The target is a bacterial MEDS domain-containing protein.

Target sequence: MHTTRQVTVDLGISDEHVAVSDHVAYFWETEEQFADAVRFLEVGFRGADHGVVFGHPDANAKVLSILKSHGFDHEKLGTDGRLTVLGGKPSGDDMLTEVGGAFQHAIDGGAPLVRLLGNLGWGHRDWPTDLDILEFESKVTGACRSFPCVVVCMYDYTQLSGRIVVHGAYETHPLTVCGNVLRENPHHLAIDTFLAKVEKARAEKVA

Starting nanobody, numbered sequentially along the chain: EVQLVESGGGLVQAGGSLRLSCVASGITVEESYLAWYRQPPGNERDWVATIVGDNTFYADSVKGRFTVSRDNAKNTLYLQMNSLEPEDTATYYCWDYNDEIWGQGTLVTVSS

Predicted starting complex, target first:
């Protein structure tokens, strides 16, 4: 028996809609495309949704700057309890705990939906390792089912390695956006299958 | 003209149960993102439960006691409230996410 997925959430990008608890990989190469992804948060702020900006401090600052230039006062949104800005933590489990706590707090405060826009900081030396970020990405898909949320993770596919695009984006995200086209991703792996790969990779590096 | 009309509120003793209804028109509950909120006397509205597609979500304070559901043939959203506590006393509202429309509310009073 096939269940029907209800696509009720305006993604704010190219008139596309997604379902509650969807986890989307957004591929970008131009500054215009980066700014377009920020509209995902903006459409939520025009309603009652809570926004989460999660990622490396440099990318977070860029997202906030774009919000301001588009007429959204991110400082006021923060003091009003409408926006949370989070950074990375030492492990994928720590990152998931922080994100889950922010989601729970927002929902308990009455937000009908939480929108997370993520720029995870792949490859940075003073940041969680790529394996930690892979663990986070795979676990986010499962954790999304626990909250009324939509998560969009951004990938600069002109600068990231093919390994990160395949394993970070395609293998962990049920949905992708590229060229403003939303697609179901047949290449994503079941969460348990992907986590087993991450655990094996960690064991090989330690040994 | 989306309209949401709640009913089923009333006075109930602690430990009791009530079932609230929200009859919708202008939308199809099966395809809608719907929620229950409640406003305790003298307080702001608090989120209670959400239903969208096959997904349901609950506030921690009601989890395990309240169940949200719908009857597509009657175009009606339900909230089954069990093991009621005096802190559940509030006006209960149904809400449509996409249209941002509230019902008029139904009062639930739980006596000790």

All structures and outcomes here are computed, with binding judged from predicted complexes rather than measured.

If F57V were the only change to the starting nanobody, our working design, would predicted binding stay the same? No, it would fall sharply. F57, in CDR2, rests against the target's V20, S146, F147 and P148, and with valine there the complex cannot be modelled reliably. The short, branched side chain probably cannot span this largely nonpolar patch as the ring does.

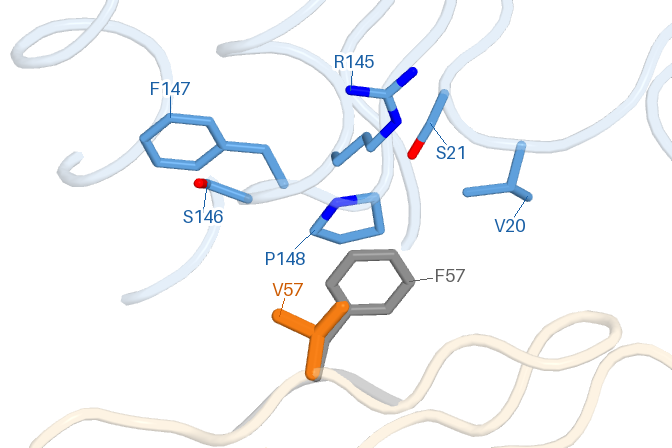
F57V near target V20, S146, F147 and P148, with the old side chain gray, the new one orange and target residues blue. Here and below, any dashes link polar atoms that lie close in one sampled model; some don't hold up in repeat predictions, and the text doesn't count them.

Is the G53Y/N55K variant predicted to improve on the working design? Yes, it is an improvement. In CDR2, G53 only grazes the target's Q6, whereas tyrosine lies against Q6 and T8. Lysine turns N55's faint contact with the target's V20 into a hydrogen bond to that residue's backbone. Either gain could be responsible, and both substitutions enter the working design.

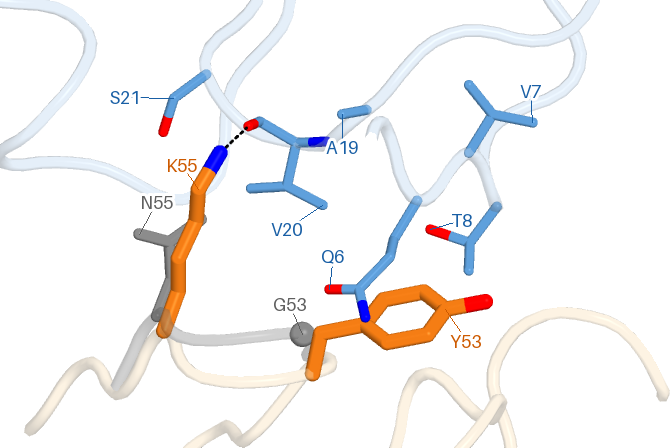
G53Y/N55K near target Q6, T8 and V20.

Would the N98F variant be expected to lose grip on the target? Yes, its predicted grip loosens greatly, and no dependable binding arrangement emerges. N98, in CDR3, hydrogen bonds to the backbone of the target's T8 in the starting design but only brushes T8 in the working design. So light a contact hardly explains the loss, though a bulky nonpolar ring may fit poorly beside that backbone.

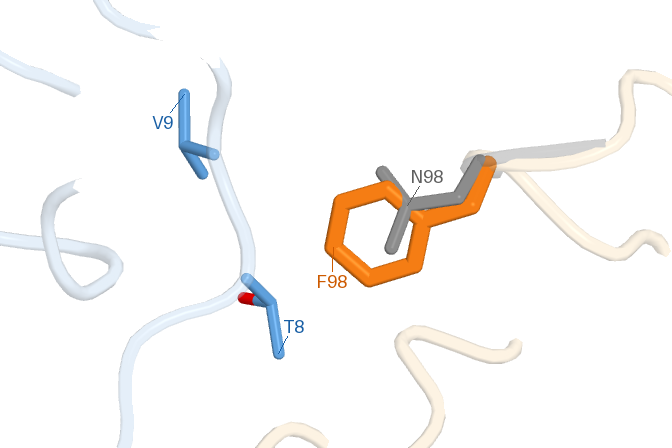
N98F near target T8 and V9.

Is there any predicted binding penalty from D54G/F57V? Yes, a large one, with the nanobody's placement left uncertain. D54, in CDR2, has just a glancing contact with the target's Q6, while F57 covers the patch around the target's F147. Since F57V was already very damaging alone, this variant says little about glycine at 54.

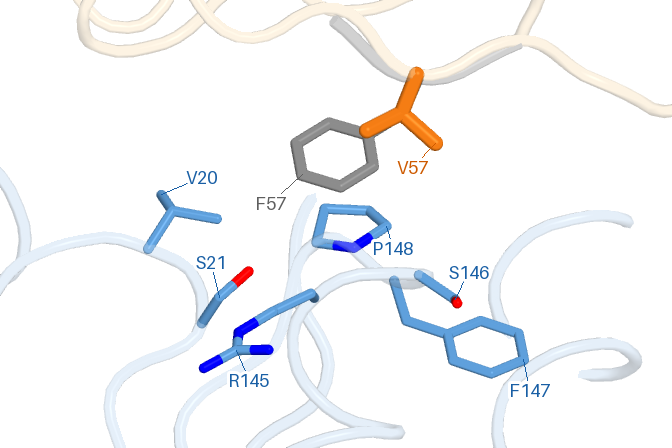
The F57V substitution near target V20, S146, F147 and P148.

Which better describes the E31K/Y97F variant in prediction: a stronger binder than the working design, or a weaker one? A much weaker one, with no credible modelled complex. E31, in CDR1, scarcely meets the target's T8. Y97, in CDR3, lies against the target's D49, P112 and L113 and hydrogen bonds to D49. Phenylalanine lacks the hydroxyl for that bond, a plausible cost, but the charge reversal at 31 could also contribute.

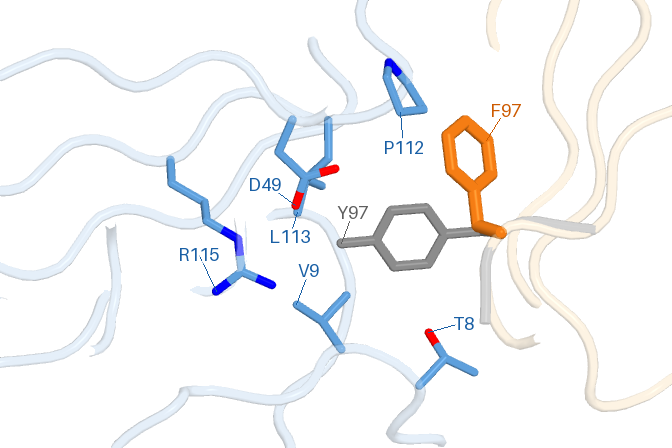
Y97F near target D49, P112, L113 and R115.

Is the nanobody predicted to bind worse after F57M/W95R? Yes, far worse, and its position on the target becomes unclear. Methionine replaces the flat ring at 57 with a flexible chain. Arginine puts a charge where CDR3's W95 stacks against the target's P112. Both remove aromatic packing on nonpolar surface, so either could account for the loss.

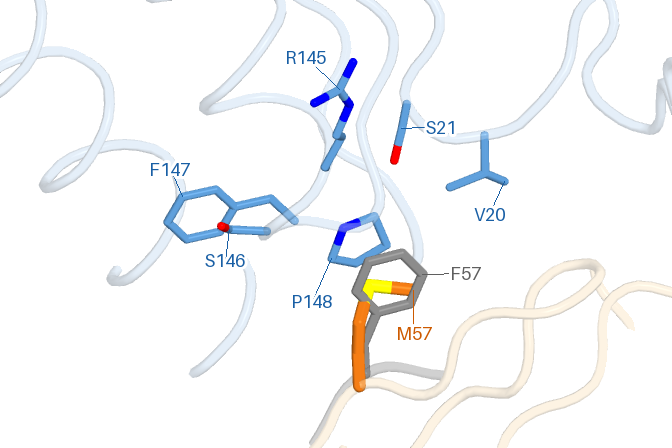
F57M near target V20, S146, F147 and P148.

If Y53K/F57G were the only difference from the working design, would predicted binding hold steady? No, it would drop steeply, with no trustworthy fit to the target. Lysine replaces the ring lying on the target's Q6 and T8, and glycine leaves no side chain to cover the F147 patch. Given the result with valine, emptying position 57 may well be enough, although the lysine's share is unknown.

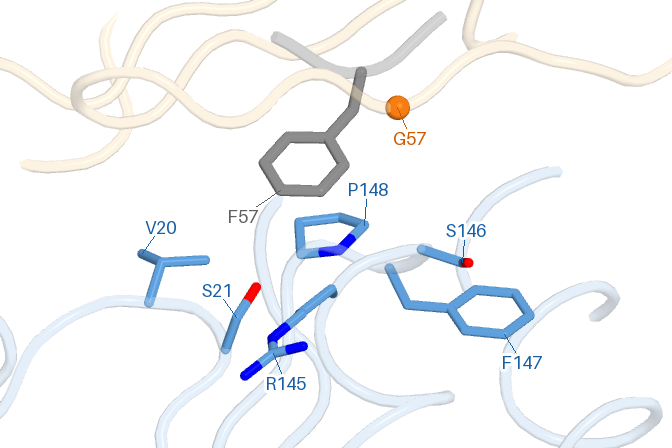
F57G near target V20, S146, F147 and P148.

Do the predictions make V52L/Y97I an improvement on the working design? No, it is a large step backward, and the model settles on no reliable complex. V52, in CDR2, sits against the target's V20, where the longer leucine might crowd the interface. Isoleucine at 97 gives up both the ring that meets the target's P112 and L113 and the hydroxyl that bonds to its D49. The two effects cannot be separated.

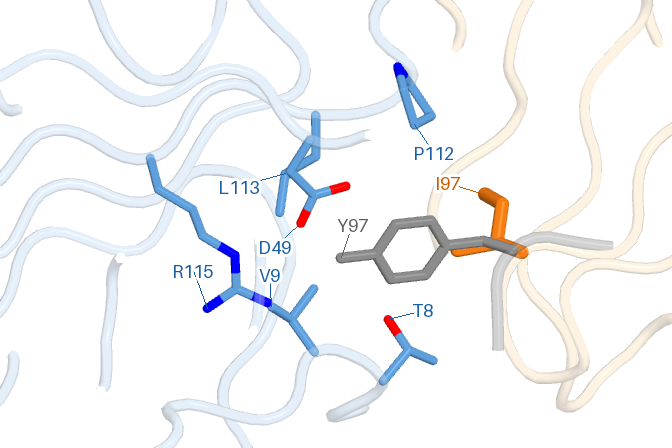
Y97I near target D49, P112, L113 and R115.

If the Y33R/Y53L variant were made, would its modelled grip slip? Yes, badly, leaving its contacts undetermined. Y33, in CDR1, nestles against the target's V20 and L113 and hydrogen bonds to the backbone of P112. A charged arginine seems ill suited to those hydrophobic neighbors. Leucine at 53, meanwhile, offers no polar group to the target's Q6 and T8, and may share the blame.

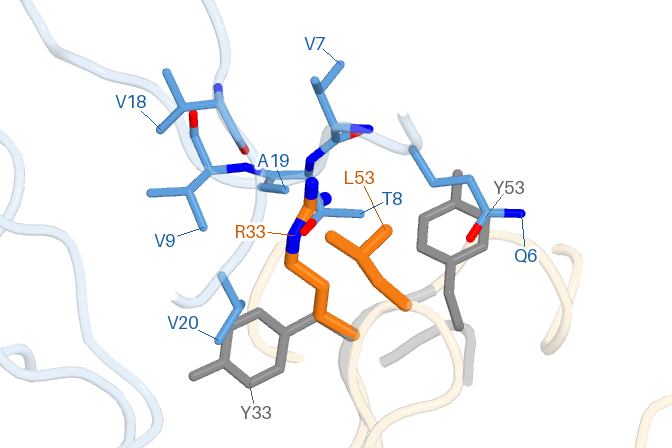
Y33R/Y53L near target Q6, T8 and V20.

Does V52K/Y53H carry a predicted binding penalty? Yes, a heavy one, and no convincing complex is found. Lysine brings a long, charged side chain to valine's nonpolar contact with the target's V20, while histidine shrinks the ring beside Q6 and T8. Burying the lysine's charge is a plausible cause, but neither substitution is tested alone.

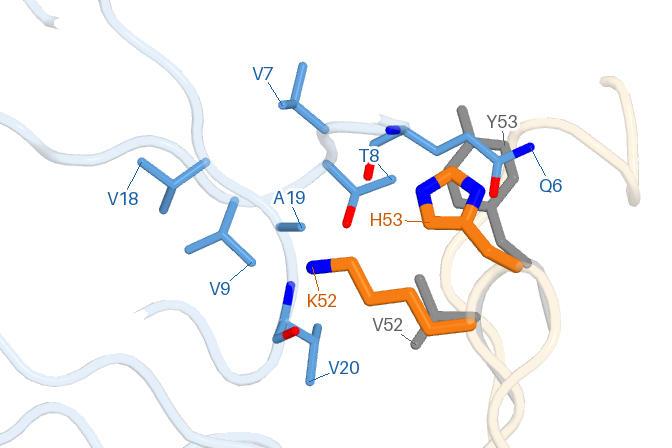
V52K/Y53H near target Q6, T8 and V20.

Is the Y53E/E100Q variant expected to be a stronger binder than the working design, or a weaker one? A much stronger one. Glutamate at 53 keeps tyrosine's contacts with the target's Q6 and T8 and extends to A19 and V20. It also hydrogen bonds to the backbones of T8 and V20 and to the T8 side chain, as a carboxylate is well equipped to do.

In CDR3, position 100 stays peripheral, skimming the target's G47 and A48 instead of R46 and G47. The backbone of the nanobody's E30 also gains a hydrogen bond to the target's Q6. The contacts suggest a role for E53, but the improvement belongs to the pair, and both substitutions are carried forward.

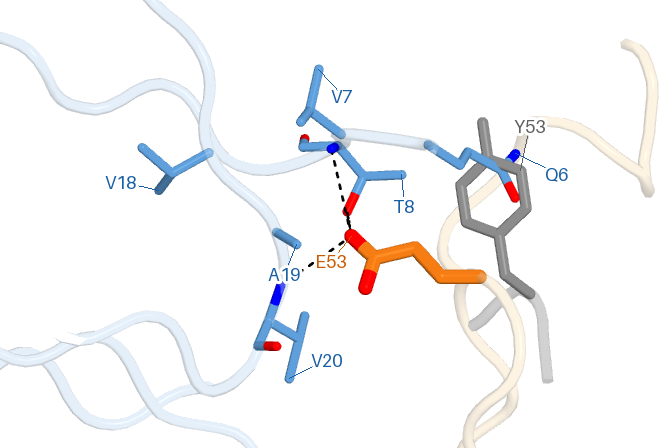
Y53E near target Q6, T8, A19 and V20.

Is predicted binding worse after Y33F than in the working design? No, it is better. Phenylalanine keeps the packing against the target's V20 and L113 while losing the hydrogen bond to the P112 backbone. The contacts alone do not explain the gain, though this hydrophobic spot may prefer a ring without a polar tip. F33 joins the working design.

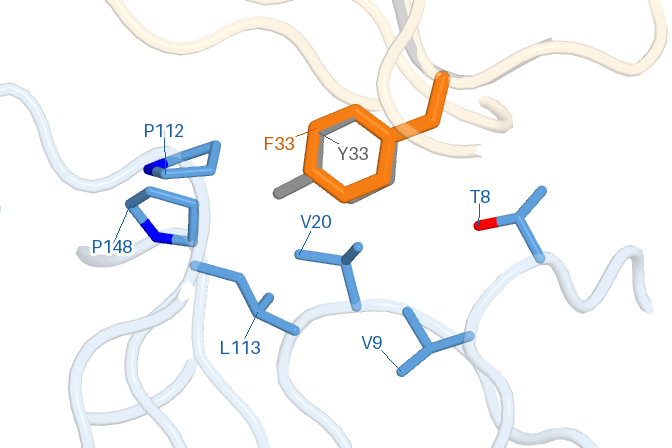
Y33F near target V20, P112 and L113.

With F33P/F57M as the only difference, would predicted binding remain the same? No, it would decrease greatly, and the nanobody can no longer be placed with any certainty. Both aromatic rings that meet the target's V20 are gone, and proline may also distort CDR1. Methionine at 57 again appears in a poor variant, though always alongside another substitution.

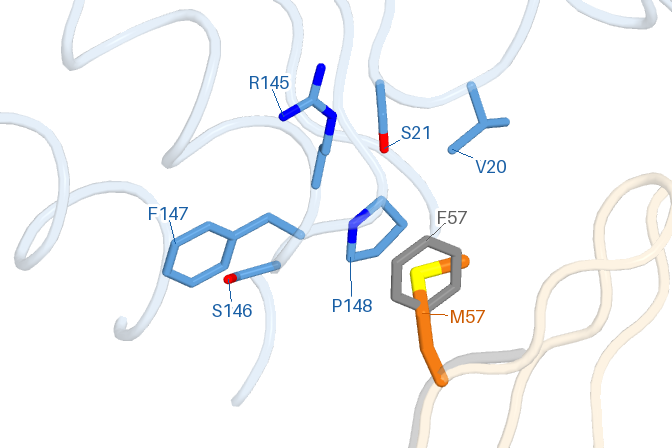
F57M near target V20, S146, F147 and P148.

Would E53D/W95M be predicted to improve on the working design? No, it is a major step backward. Aspartate retains the charge but is one carbon shorter, and it packs only against the target's Q6, losing the hydrogen bonds to T8 and V20. Methionine at 95 hardly reaches the target's P112. Elsewhere, the nanobody's F33 picks up the target's V9, and its K55 and N98 regain backbone bonds to V20 and T8, respectively. These apparently cannot offset the losses at 53 and 95.

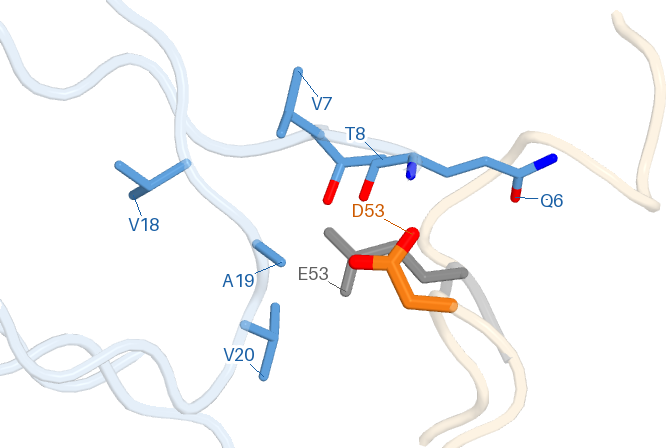
E53D near target Q6, T8, A19 and V20.

Would the E31D/E53G variant lose grip in the model? Yes, its grip loosens. Position 31 makes only faint contact with the target's Q6 and T8, before and after. Glycine at 53 surrenders glutamate's packing and hydrogen bonds, and the nanobody's E30 loses its bond to Q6. F33, K55 and N98 make the same gains as in the previous variant. The missing glutamate side chain is the likelier cause, though it is not isolated.

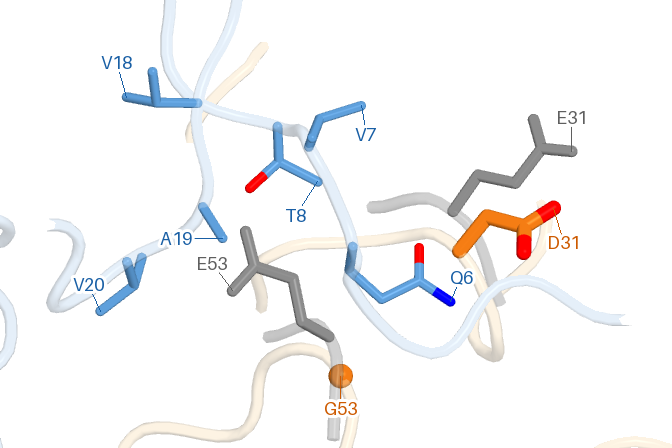
E31D/E53G near target Q6, T8, A19 and V20.

The best design overall is the working design, which differs from the start by Y33F/G53E/N55K/E100Q. It has a confidently modelled interface and is predicted to bind far better than the starting nanobody.

Final sequence: EVQLVESGGGLVQAGGSLRLSCVASGITVEESFLAWYRQPPGNERDWVATIVEDKTFYADSVKGRFTVSRDNAKNTLYLQMNSLEPEDTATYYCWDYNDQIWGQGTLVTVSS

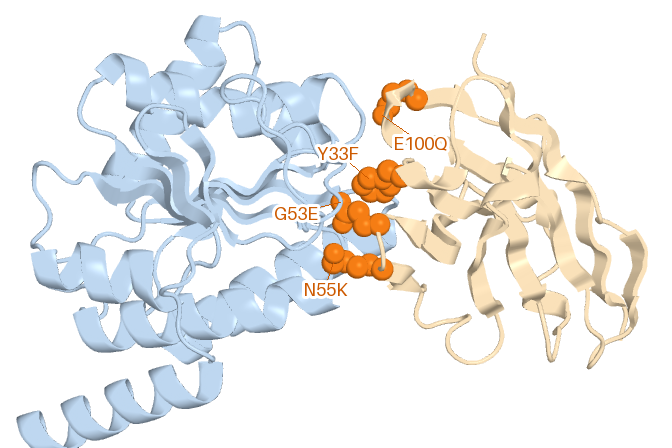
The whole final complex, with the target pale blue, the nanobody pale orange and side chains that differ from the start as orange spheres.

For this target, the predictions favor a nonpolar core with well-placed polar contacts around it. The nanobody's F57 covers the target's V20 and S146 to P148, F33 meets V20 and L113, and the compact V52 touches T8 and V20. W95 rests on the target's P112, and Y97 adds hydrogen bonds to D49 and R115. In the framework, Y37 and W47 meet the target's G110 and I107, though neither is varied. At position 53, the favored design has a glutamate, long enough to bond to the target's T8 and V20.

The predictions argue against valine at 57 and phenylalanine at 98. Less firmly, because these substitutions come in pairs, they discourage other replacements of F57, positive charges at 33, 52 or 95, proline at 33, loss of the tyrosine at 97, and shortening the glutamate at 53.